User: The target is a bacterial 8-oxo-dGTP diphosphatase: MNIISVSAGIILNDRKEILLTERISTDKIFSGWEFPGGKLEKDENAEQALIRELKEELNVLVKVESYCLDAIHHYPNISVNLTAFYCRIVSGEPNLIVHNGLKWVKYNELLSYQLLPADIPIAKKIIEDFKNAKN

The starting antibody Fv is: VH: EVQLVESGGGLVQPGRSLRLSCTASGFDLENQYIDWVRQAPGKGLEWVAEIANLVRGGHTEYAESVKGRFTISRDDSKSIVYLQMNSLRTEDTALYYCTRAIPDYRGFLEKLGMDVWGKGTTVTVSS VL: DIQMTQSPSSVSASVGDRVTITCRASQSVLRKLNWYQQKPGKAPKLLIYKASRLESGVPSRFSGSGSGTDFTLTISSLQPEDFASYFCQQDKRLPLTFGGGTKVEME

Predicted structure:
């Protein structure tokens, strides 16, 4: 079973909103929202890959603040290990470079979006983390 | 070695059929988008058909010029993609390539550039 | 459909020259733009994907830039093996569409 390593960014703004980005298939039949990021390249760790991917895909420079979760999702004949980090933008404004849309979302509204299957566990962990911090 | 090899081209009369094969080696075909792209003599490149990877359920799409006449299919156990070409016309004359696209590993909804091409197989439709 | 317009259709150049090829899309393709090289009698070869990402094994003298509708392929110092035709292609929406090509030929 092939396992692909992917990093994902939980990008928070000053209002504690989280950036979701939308991917859509070329034929426009399927779409899904994700925490932006991408595949690790040779000789990268997950934080390095995240910083590189967010620069490439959103034209932002981020600082990784903390680890959130590793989530494995099984597709037919291939698996993805998604390593998620909390991060913040240190320069730039997110814009549409590769994504079909972007939205800043309150933590308790994350699950109202049609998330990619691999991203659902990350959203649940975020909600749990925010609830625990209010305690 | 990663390869795509086309076969099944030839000379046929208008209205007849041909079946092209694209044989993959060196990678798992089921995780890949496979496209057919054709190039008429002295002309540019024209996308013909696509079959999506297994994550997308093998969804198929066609150029308007071939829709209803061509059918793309895959047999992942044999590592082959087929292009069934029915009701052939003279304007279908071209060198037919099969291609593999770099997969989008983030959700598998998109594809990137076509990183593997076969050598092509020639289809000539003339009376 | 998204139409891809390349310019120039041909360019005469010498070894060592800087060559610039442009590609314009009829509507935004974001950065979903690829560049291919094709030599006579050969299949196309991927050079650049995601507008600027160099494919493995492609020399660093090749570079791509742009987003939205306007894209550029640059060869910083032309080599003898670079005399070929070059095509852009968008993969934002079906049908996938190619530019008409640019032939780079020896002056």
């Amino acid at each position: 079973m092939n396992i692909i390593s992917v990093s994902a960014g939980i990008i928070l703004n000053d209002r504690k909103e989280i950036l979701l980005t939308e991917r859509i298939s070329t034929d426009k039949i399927f779409s899904g929202w994700e925490f932006p990021g991408g595949k690790l390249e040779k000789d990268e760790n997950a934080e390095q890959a995240l910083i590189r991917e967010l620069k490439e895909e959103l034209n932002v420079l981020v600082k990784v603040e903390s680890y959130c979760l590793d989530a494995i999702h099984h597709y037919p004949n291939i698996s993805v290990n998604l390593t998620a980090f909390y991060c913040r933008i240190v320069s730039g404004e997110p814009n549409l470079i590769v994504h079909n849309g972007l939205k800043w979302v309150k933590y308790n509204e994350l699950l109202s979006y049609q998330l990619l299957p691999a991203d659902i566990p990350i959203a649940k962990k975020i909600i749990e983390d925010f609830k625990n911090a209010k305690n | 070695e990663v390869q795509l090899v086309e076969s099944g081209g030839g000379l046929v009369q208008p209205g007849r059929s041909l079946r092209l094969s694209c044989t993959a080696s060196g990678f798992d075909l089921e995780n890949q988008y496979i496209d057919w792209v054709r190039q008429a003599p002295g002309k540019g490149l024209e996308w013909v058909a696509e079959i999506a990877n297994l994550v997308r359920g093998g969804h198929t799409e066609y150029a308007e010029s071939v829709k209803g006449r061509f059918t793309i299919s895959r047999d992942d156990s044999k590592s082959i993609v087929y292009l069934q070409m029915n009701s052939l016309r003279t304007e279908d004359t071209a060198l037919y390539y099969c291609t593999r696209a770099i997969p989008d590993y983030r959700g598998f909804l998109e594809k990137l550039g076509m990183d593997v091409w076969g050598k092509g197989t020639t289809v000539t439709v003339s009376s | 459909d998204i139409q891809m317009t390349q310019s120039p259709s041909s360019v005469s150049a010498s070894v060592g020259d800087r060559v610039t090829i442009t590609c314009r899309a009829s509507q935004s393709v974001l950065r979903k733009l690829n560049w291919y090289q094709q030599k006579p009698g050969k299949a196309p070869k991927l050079l650049i994907y995601k507008a600027s990402r160099l494919e493995s094994g492609v020399p660093s003298r090749f570079s791509g830039s742009g987003s939205g509708t306007d894209f550029t392929l640059t060869i910083s110092s032309l080599q003898p093996e670079d005399f070929a035709s070059y095509f852009c292609q968008q993969d934002k929406r079906l049908p996938l569409t190619f530019g008409g090509g640019t032939k780079v030929e020896m002056e």

Reply: All structures and changes in binding here come from computation, not measurement.

User: Numbering each chain sequentially, what happens on mutating VH phenylalanine 108 to isoleucine?

Reply: This CDR-H3 ring rests against the target's Tyr75, Ile78 and Val80. The candidate ranks worse than the starting design, which remains the incumbent. No reliable pose emerges, but isoleucine probably covers this hydrophobic patch less well.

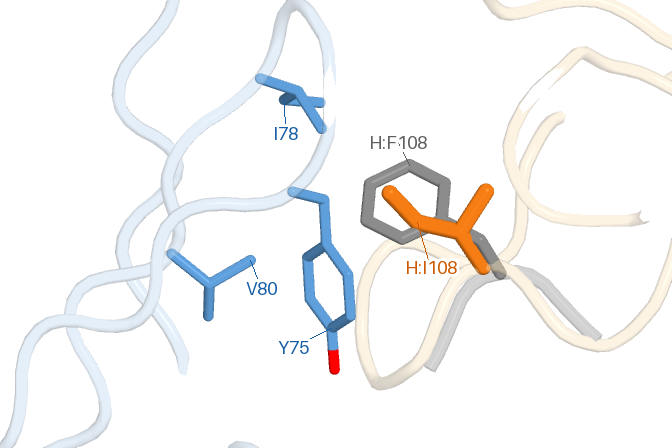
VH phenylalanine 108 (gray) to isoleucine (orange), with target Tyr75, Ile78 and Val80 (blue). Only one of the repeated predictions is pictured each time, with dashes for its possible hydrogen bonds; the text counts only contacts that most of the models share.

User: What about VH arginine 56 to tyrosine?

Reply: In CDR-H2, the arginine forms a salt bridge with target Asp27 and touches Phe30. Computed binding goes down, so arginine stays. The tyrosine's placement is uncertain, though a neutral ring cannot replace the charge pairing.

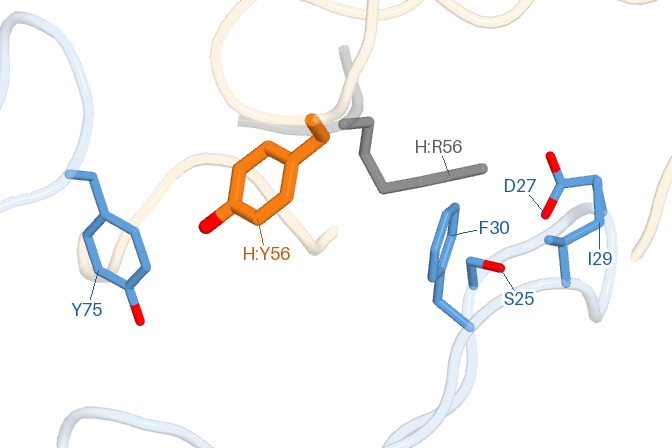
VH arginine 56 to tyrosine, overlaid on the incumbent's pose near target Asp27 and Phe30.

User: And VH leucine 109 to phenylalanine?

Reply: This CDR-H3 leucine nestles among target Arg23, Ser25, Phe30, Ser31 and Leu116. The mutation is predicted to be harmful and is dropped. Without a dependable structure, crowding by the larger ring is only a guess.

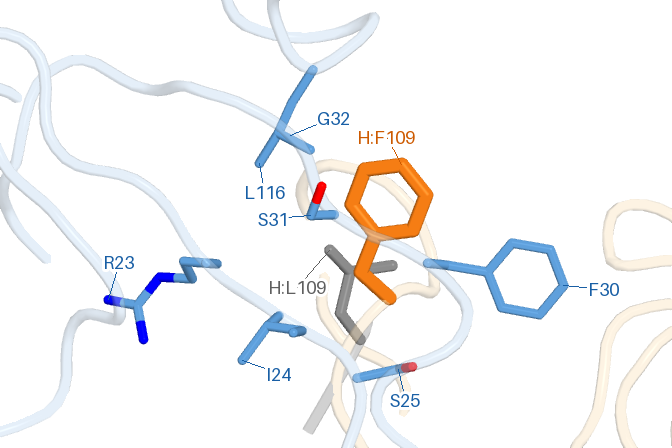
VH leucine 109 to phenylalanine, among target Arg23, Ser25, Phe30 and Leu116.

User: How does VH arginine 106 to glutamate fare?

Reply: From CDR-H3, the arginine pairs with target Glu34 and Asp119, hydrogen-bonds to the Phe35 backbone and contacts Val6 and Leu82. The candidate scores below the incumbent. Its pose is unresolved, but those acidic partners would likely repel a glutamate.

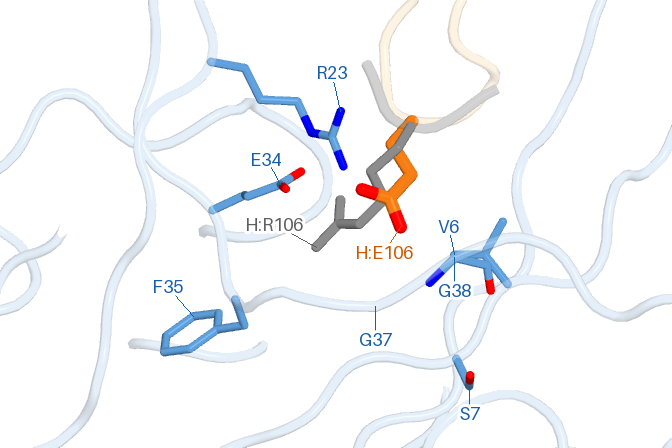
VH arginine 106 to glutamate, with target Val6, Glu34 and Phe35.

User: What does VL lysine 92 to arginine do?

Reply: The lysine, in CDR-L3, only grazes target Thr26. Predicted affinity increases, and this candidate becomes the incumbent. Arginine makes the same marginal contact, so the contacts leave the gain unexplained.

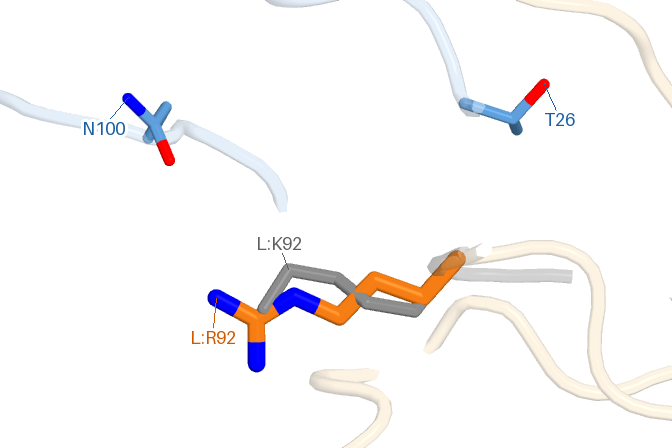
VL lysine 92 to arginine, near target Thr26 and Asn100.

User: And from there, VL arginine 92 to leucine?

Reply: The arginine just brushes target Thr26. Leucine ranks far worse, so arginine is kept. There is no trustworthy pose to explain so large a drop, although the results with lysine and arginine suggest a preference for a long, positive side chain.

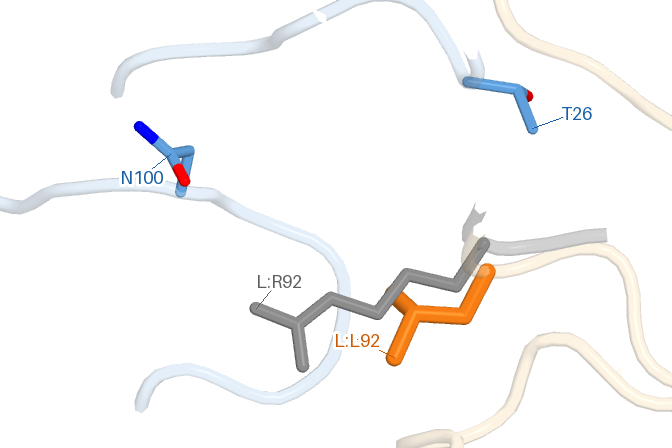
VL arginine 92 to leucine, near target Thr26 and Asn100.

User: What about VH aspartate 104 to tyrosine?

Reply: This CDR-H3 aspartate makes a salt bridge with target Arg23. Predicted affinity decreases, and the incumbent stands. Tyrosine lies against Arg23 and hydrogen-bonds to it and to target Glu34, which apparently does not make up for the charge pair. Contacts also shift elsewhere, with VH Glu30 losing its hydrogen bond to target Asn77.

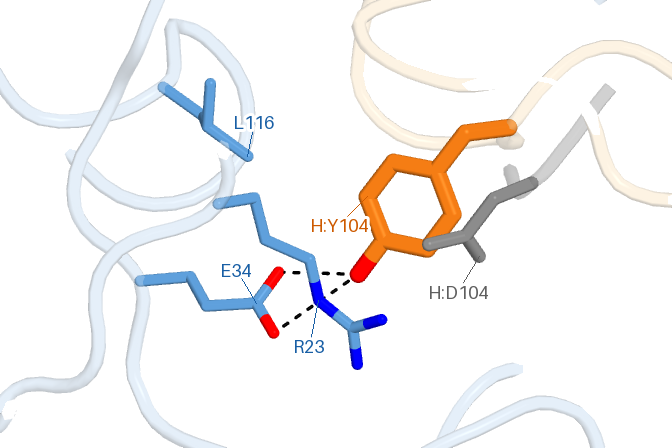
VH aspartate 104 to tyrosine, with target Arg23, Glu34 and Leu116.

User: How about VH glycine 107 to serine?

Reply: The glycine, also in CDR-H3, hardly reaches target Tyr75 and Leu116. Computed binding goes up, and serine joins the incumbent. It sits against target Arg23, while VH Arg106 gains contact with target Gly37 and Gly38. A snugger loop may outweigh the lost contact between VH Leu109 and target Leu116 and the lost salt bridge between VL Arg53 and target Glu53.

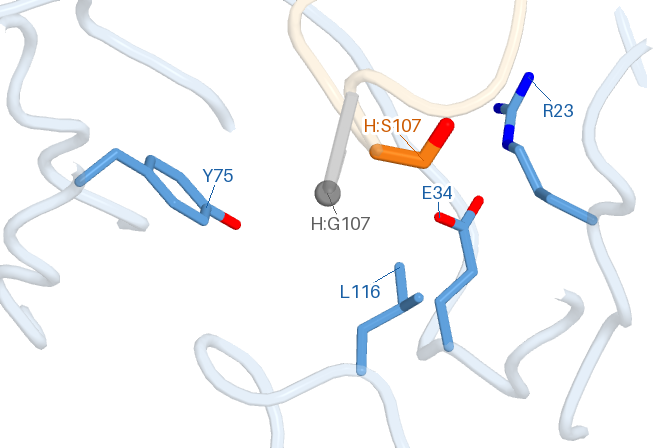
VH glycine 107 to serine, among target Arg23, Glu34, Tyr75 and Leu116.

User: What follows from VH leucine 54 to isoleucine?

Reply: This CDR-H2 leucine leans on target Pro76 and Asn77. The candidate ranks about level with the incumbent, so leucine stays. Isoleucine keeps only Pro76, while VH Leu109 regains target Leu116, perhaps an even trade.

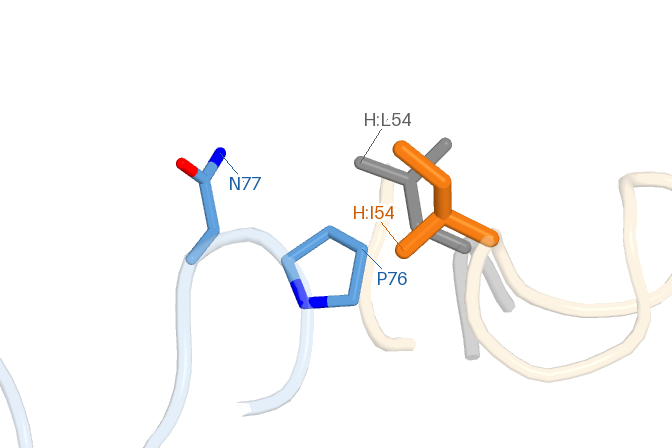
VH leucine 54 to isoleucine, beside target Pro76 and Asn77.

User: And VH tyrosine 105 to glutamate?

Reply: The CDR-H3 tyrosine spans target Ile4, Lys39 and Ile78. Glutamate scores below it and is not kept. Only the Lys39 contact survives, and losing the isoleucines probably costs more than the salt bridges gained through VL repay.

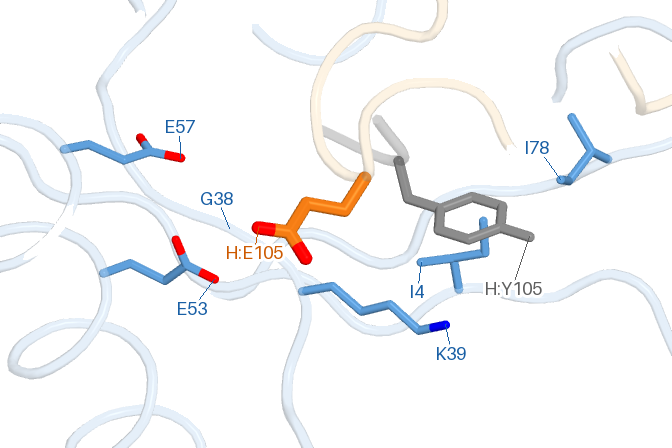
VH tyrosine 105 to glutamate, with target Ile4, Lys39 and Ile78.

User: What about VH leucine 54 to valine?

Reply: Again, the leucine touches target Pro76 and Asn77. The mutation is predicted to be harmless but no help, leaving the incumbent unchanged. Valine still reaches Pro76, which may be all this position needs, although VH Arg56 loses its salt bridge to target Asp27.

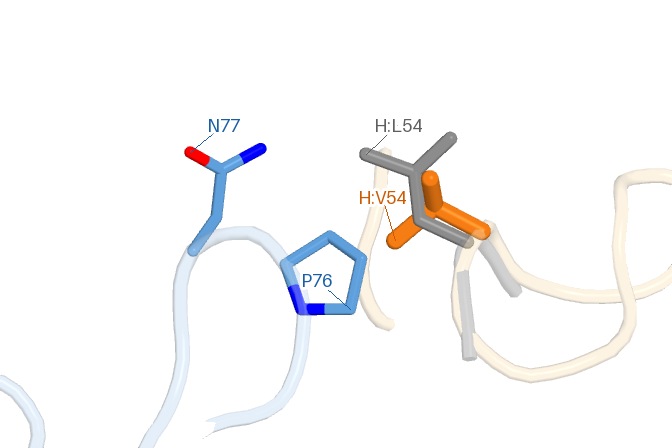
VH leucine 54 to valine, beside target Pro76 and Asn77.

User: How does VH serine 107 to isoleucine compare?

Reply: The serine lies against target Arg23. This candidate ranks worse, so serine remains. Isoleucine meets target Leu116 instead, while VH Arg106 loses target Gly37 and Gly38, and VH Leu109 loses Arg23. The bulkier side chain seems to unsettle its neighbors.

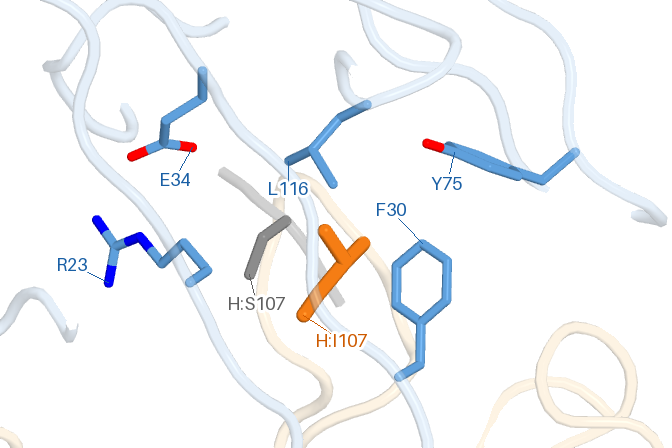
VH serine 107 to isoleucine, among target Arg23, Phe30, Tyr75 and Leu116.

User: What happens with VL arginine 93 to threonine?

Reply: This CDR-L3 arginine contacts target Lys28, bringing positive charges together. The mutation is predicted to be helpful and is carried forward. Threonine keeps the contact, plausibly with less repulsion. VL Lys50 also gains a salt bridge to target Glu57, and VL Arg92 gains a backbone hydrogen bond with Lys28, though its own charge now lies near that lysine.

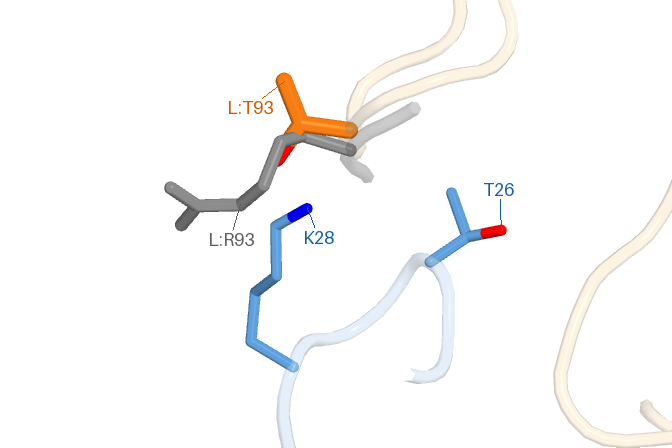
VL arginine 93 to threonine, near target Thr26 and Lys28.

User: And VH asparagine 31 to aspartate?

Reply: In CDR-H1, the asparagine touches target Ile78. Computed binding is essentially unchanged, and the incumbent holds. The similarly shaped aspartate preserves that contact. VH Arg56 loses target Ser25 and VL Lys50 loses its bridge to target Glu57, apparently at little net cost.

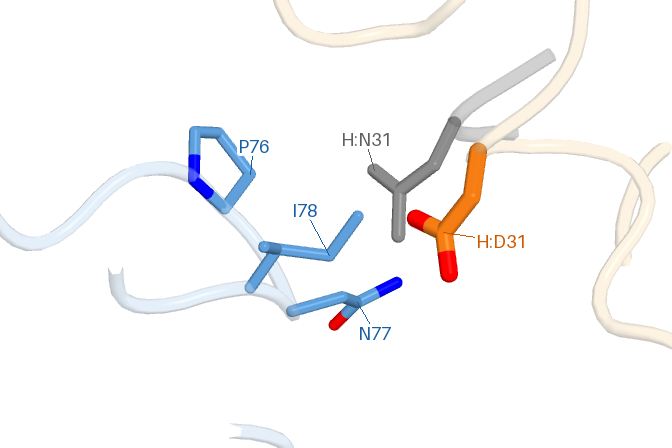
VH asparagine 31 to aspartate, with target Pro76, Asn77 and Ile78.

User: What about VH tyrosine 105 to proline?

Reply: The tyrosine covers target Ile4, Lys39 and Ile78. Predicted affinity decreases, so tyrosine stays. Proline retains Ile4 and Lys39 but, like glutamate, misses Ile78, suggesting that the aromatic ring's reach matters. VL Lys50 also ends up near the positive target Arg23.

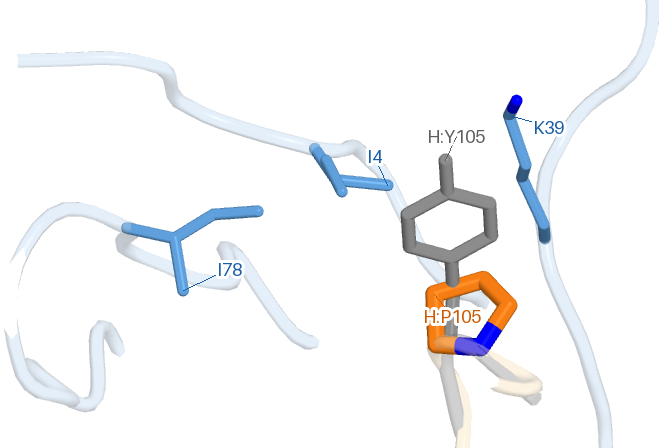
VH tyrosine 105 to proline, with target Ile4, Lys39 and Ile78.

User: How does VL threonine 93 to asparagine do?

Reply: The threonine rests on target Lys28. The candidate scores about the same as the incumbent, which keeps threonine. Asparagine hydrogen-bonds to Lys28, consistent with either neutral polar residue suiting this spot better than arginine.

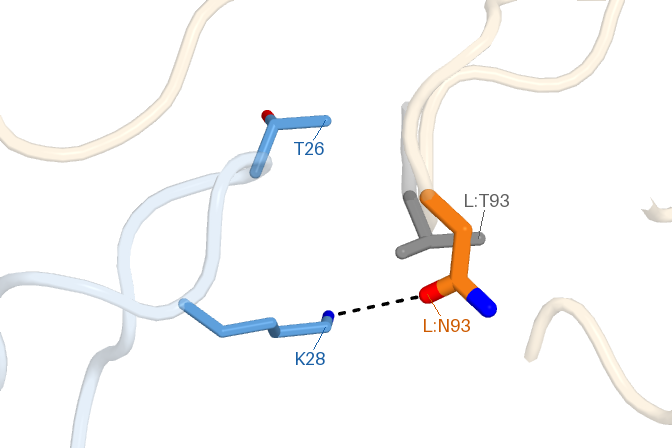
VL threonine 93 to asparagine, near target Thr26 and Lys28.

User: Which design ranks best overall?

Reply: It combines VH glycine 107 to serine, VL lysine 92 to arginine and VL arginine 93 to threonine. It ranks far better than the start, with moderate confidence in its predicted interface.

Its sequence is: VH: EVQLVESGGGLVQPGRSLRLSCTASGFDLENQYIDWVRQAPGKGLEWVAEIANLVRGGHTEYAESVKGRFTISRDDSKSIVYLQMNSLRTEDTALYYCTRAIPDYRSFLEKLGMDVWGKGTTVTVSS VL: DIQMTQSPSSVSASVGDRVTITCRASQSVLRKLNWYQQKPGKAPKLLIYKASRLESGVPSRFSGSGSGTDFTLTISSLQPEDFASYFCQQDRTLPLTFGGGTKVEME

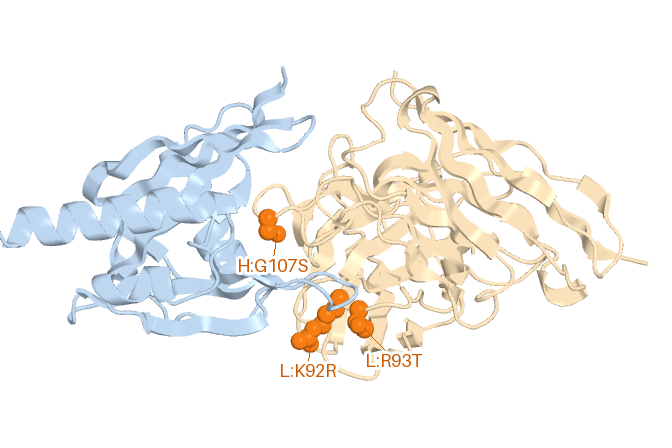
The final complex, with the target pale blue, the binder pale orange and the mutated side chains as orange spheres.

User: What does this target want from a binder?

Reply: The predictions favor an interface centered on CDR-H3. Aromatic rings at VH 105 and 108 cover the hydrophobic surface around target Ile78, and leucine suits VH 109. Charges are complementary: VH Arg106 meets target Glu34 and Asp119, VH Asp104 meets target Arg23, and, from CDR-H2, VH Arg56 meets target Asp27. VH Glu110 and VL Arg53 also form modelled salt bridges, but their importance is untested.

The predictions also favor a small polar serine at VH 107, arginine at VL 92 and a neutral polar residue at VL 93, beside target Lys28. VH 31 and 54 tolerate conservative swaps. The changes predicted to hurt are removing or reversing the paired charges at VH 56, 104 and 106, giving up either aromatic ring, putting bulkier residues at VH 107 or 109, and especially placing leucine at VL 92.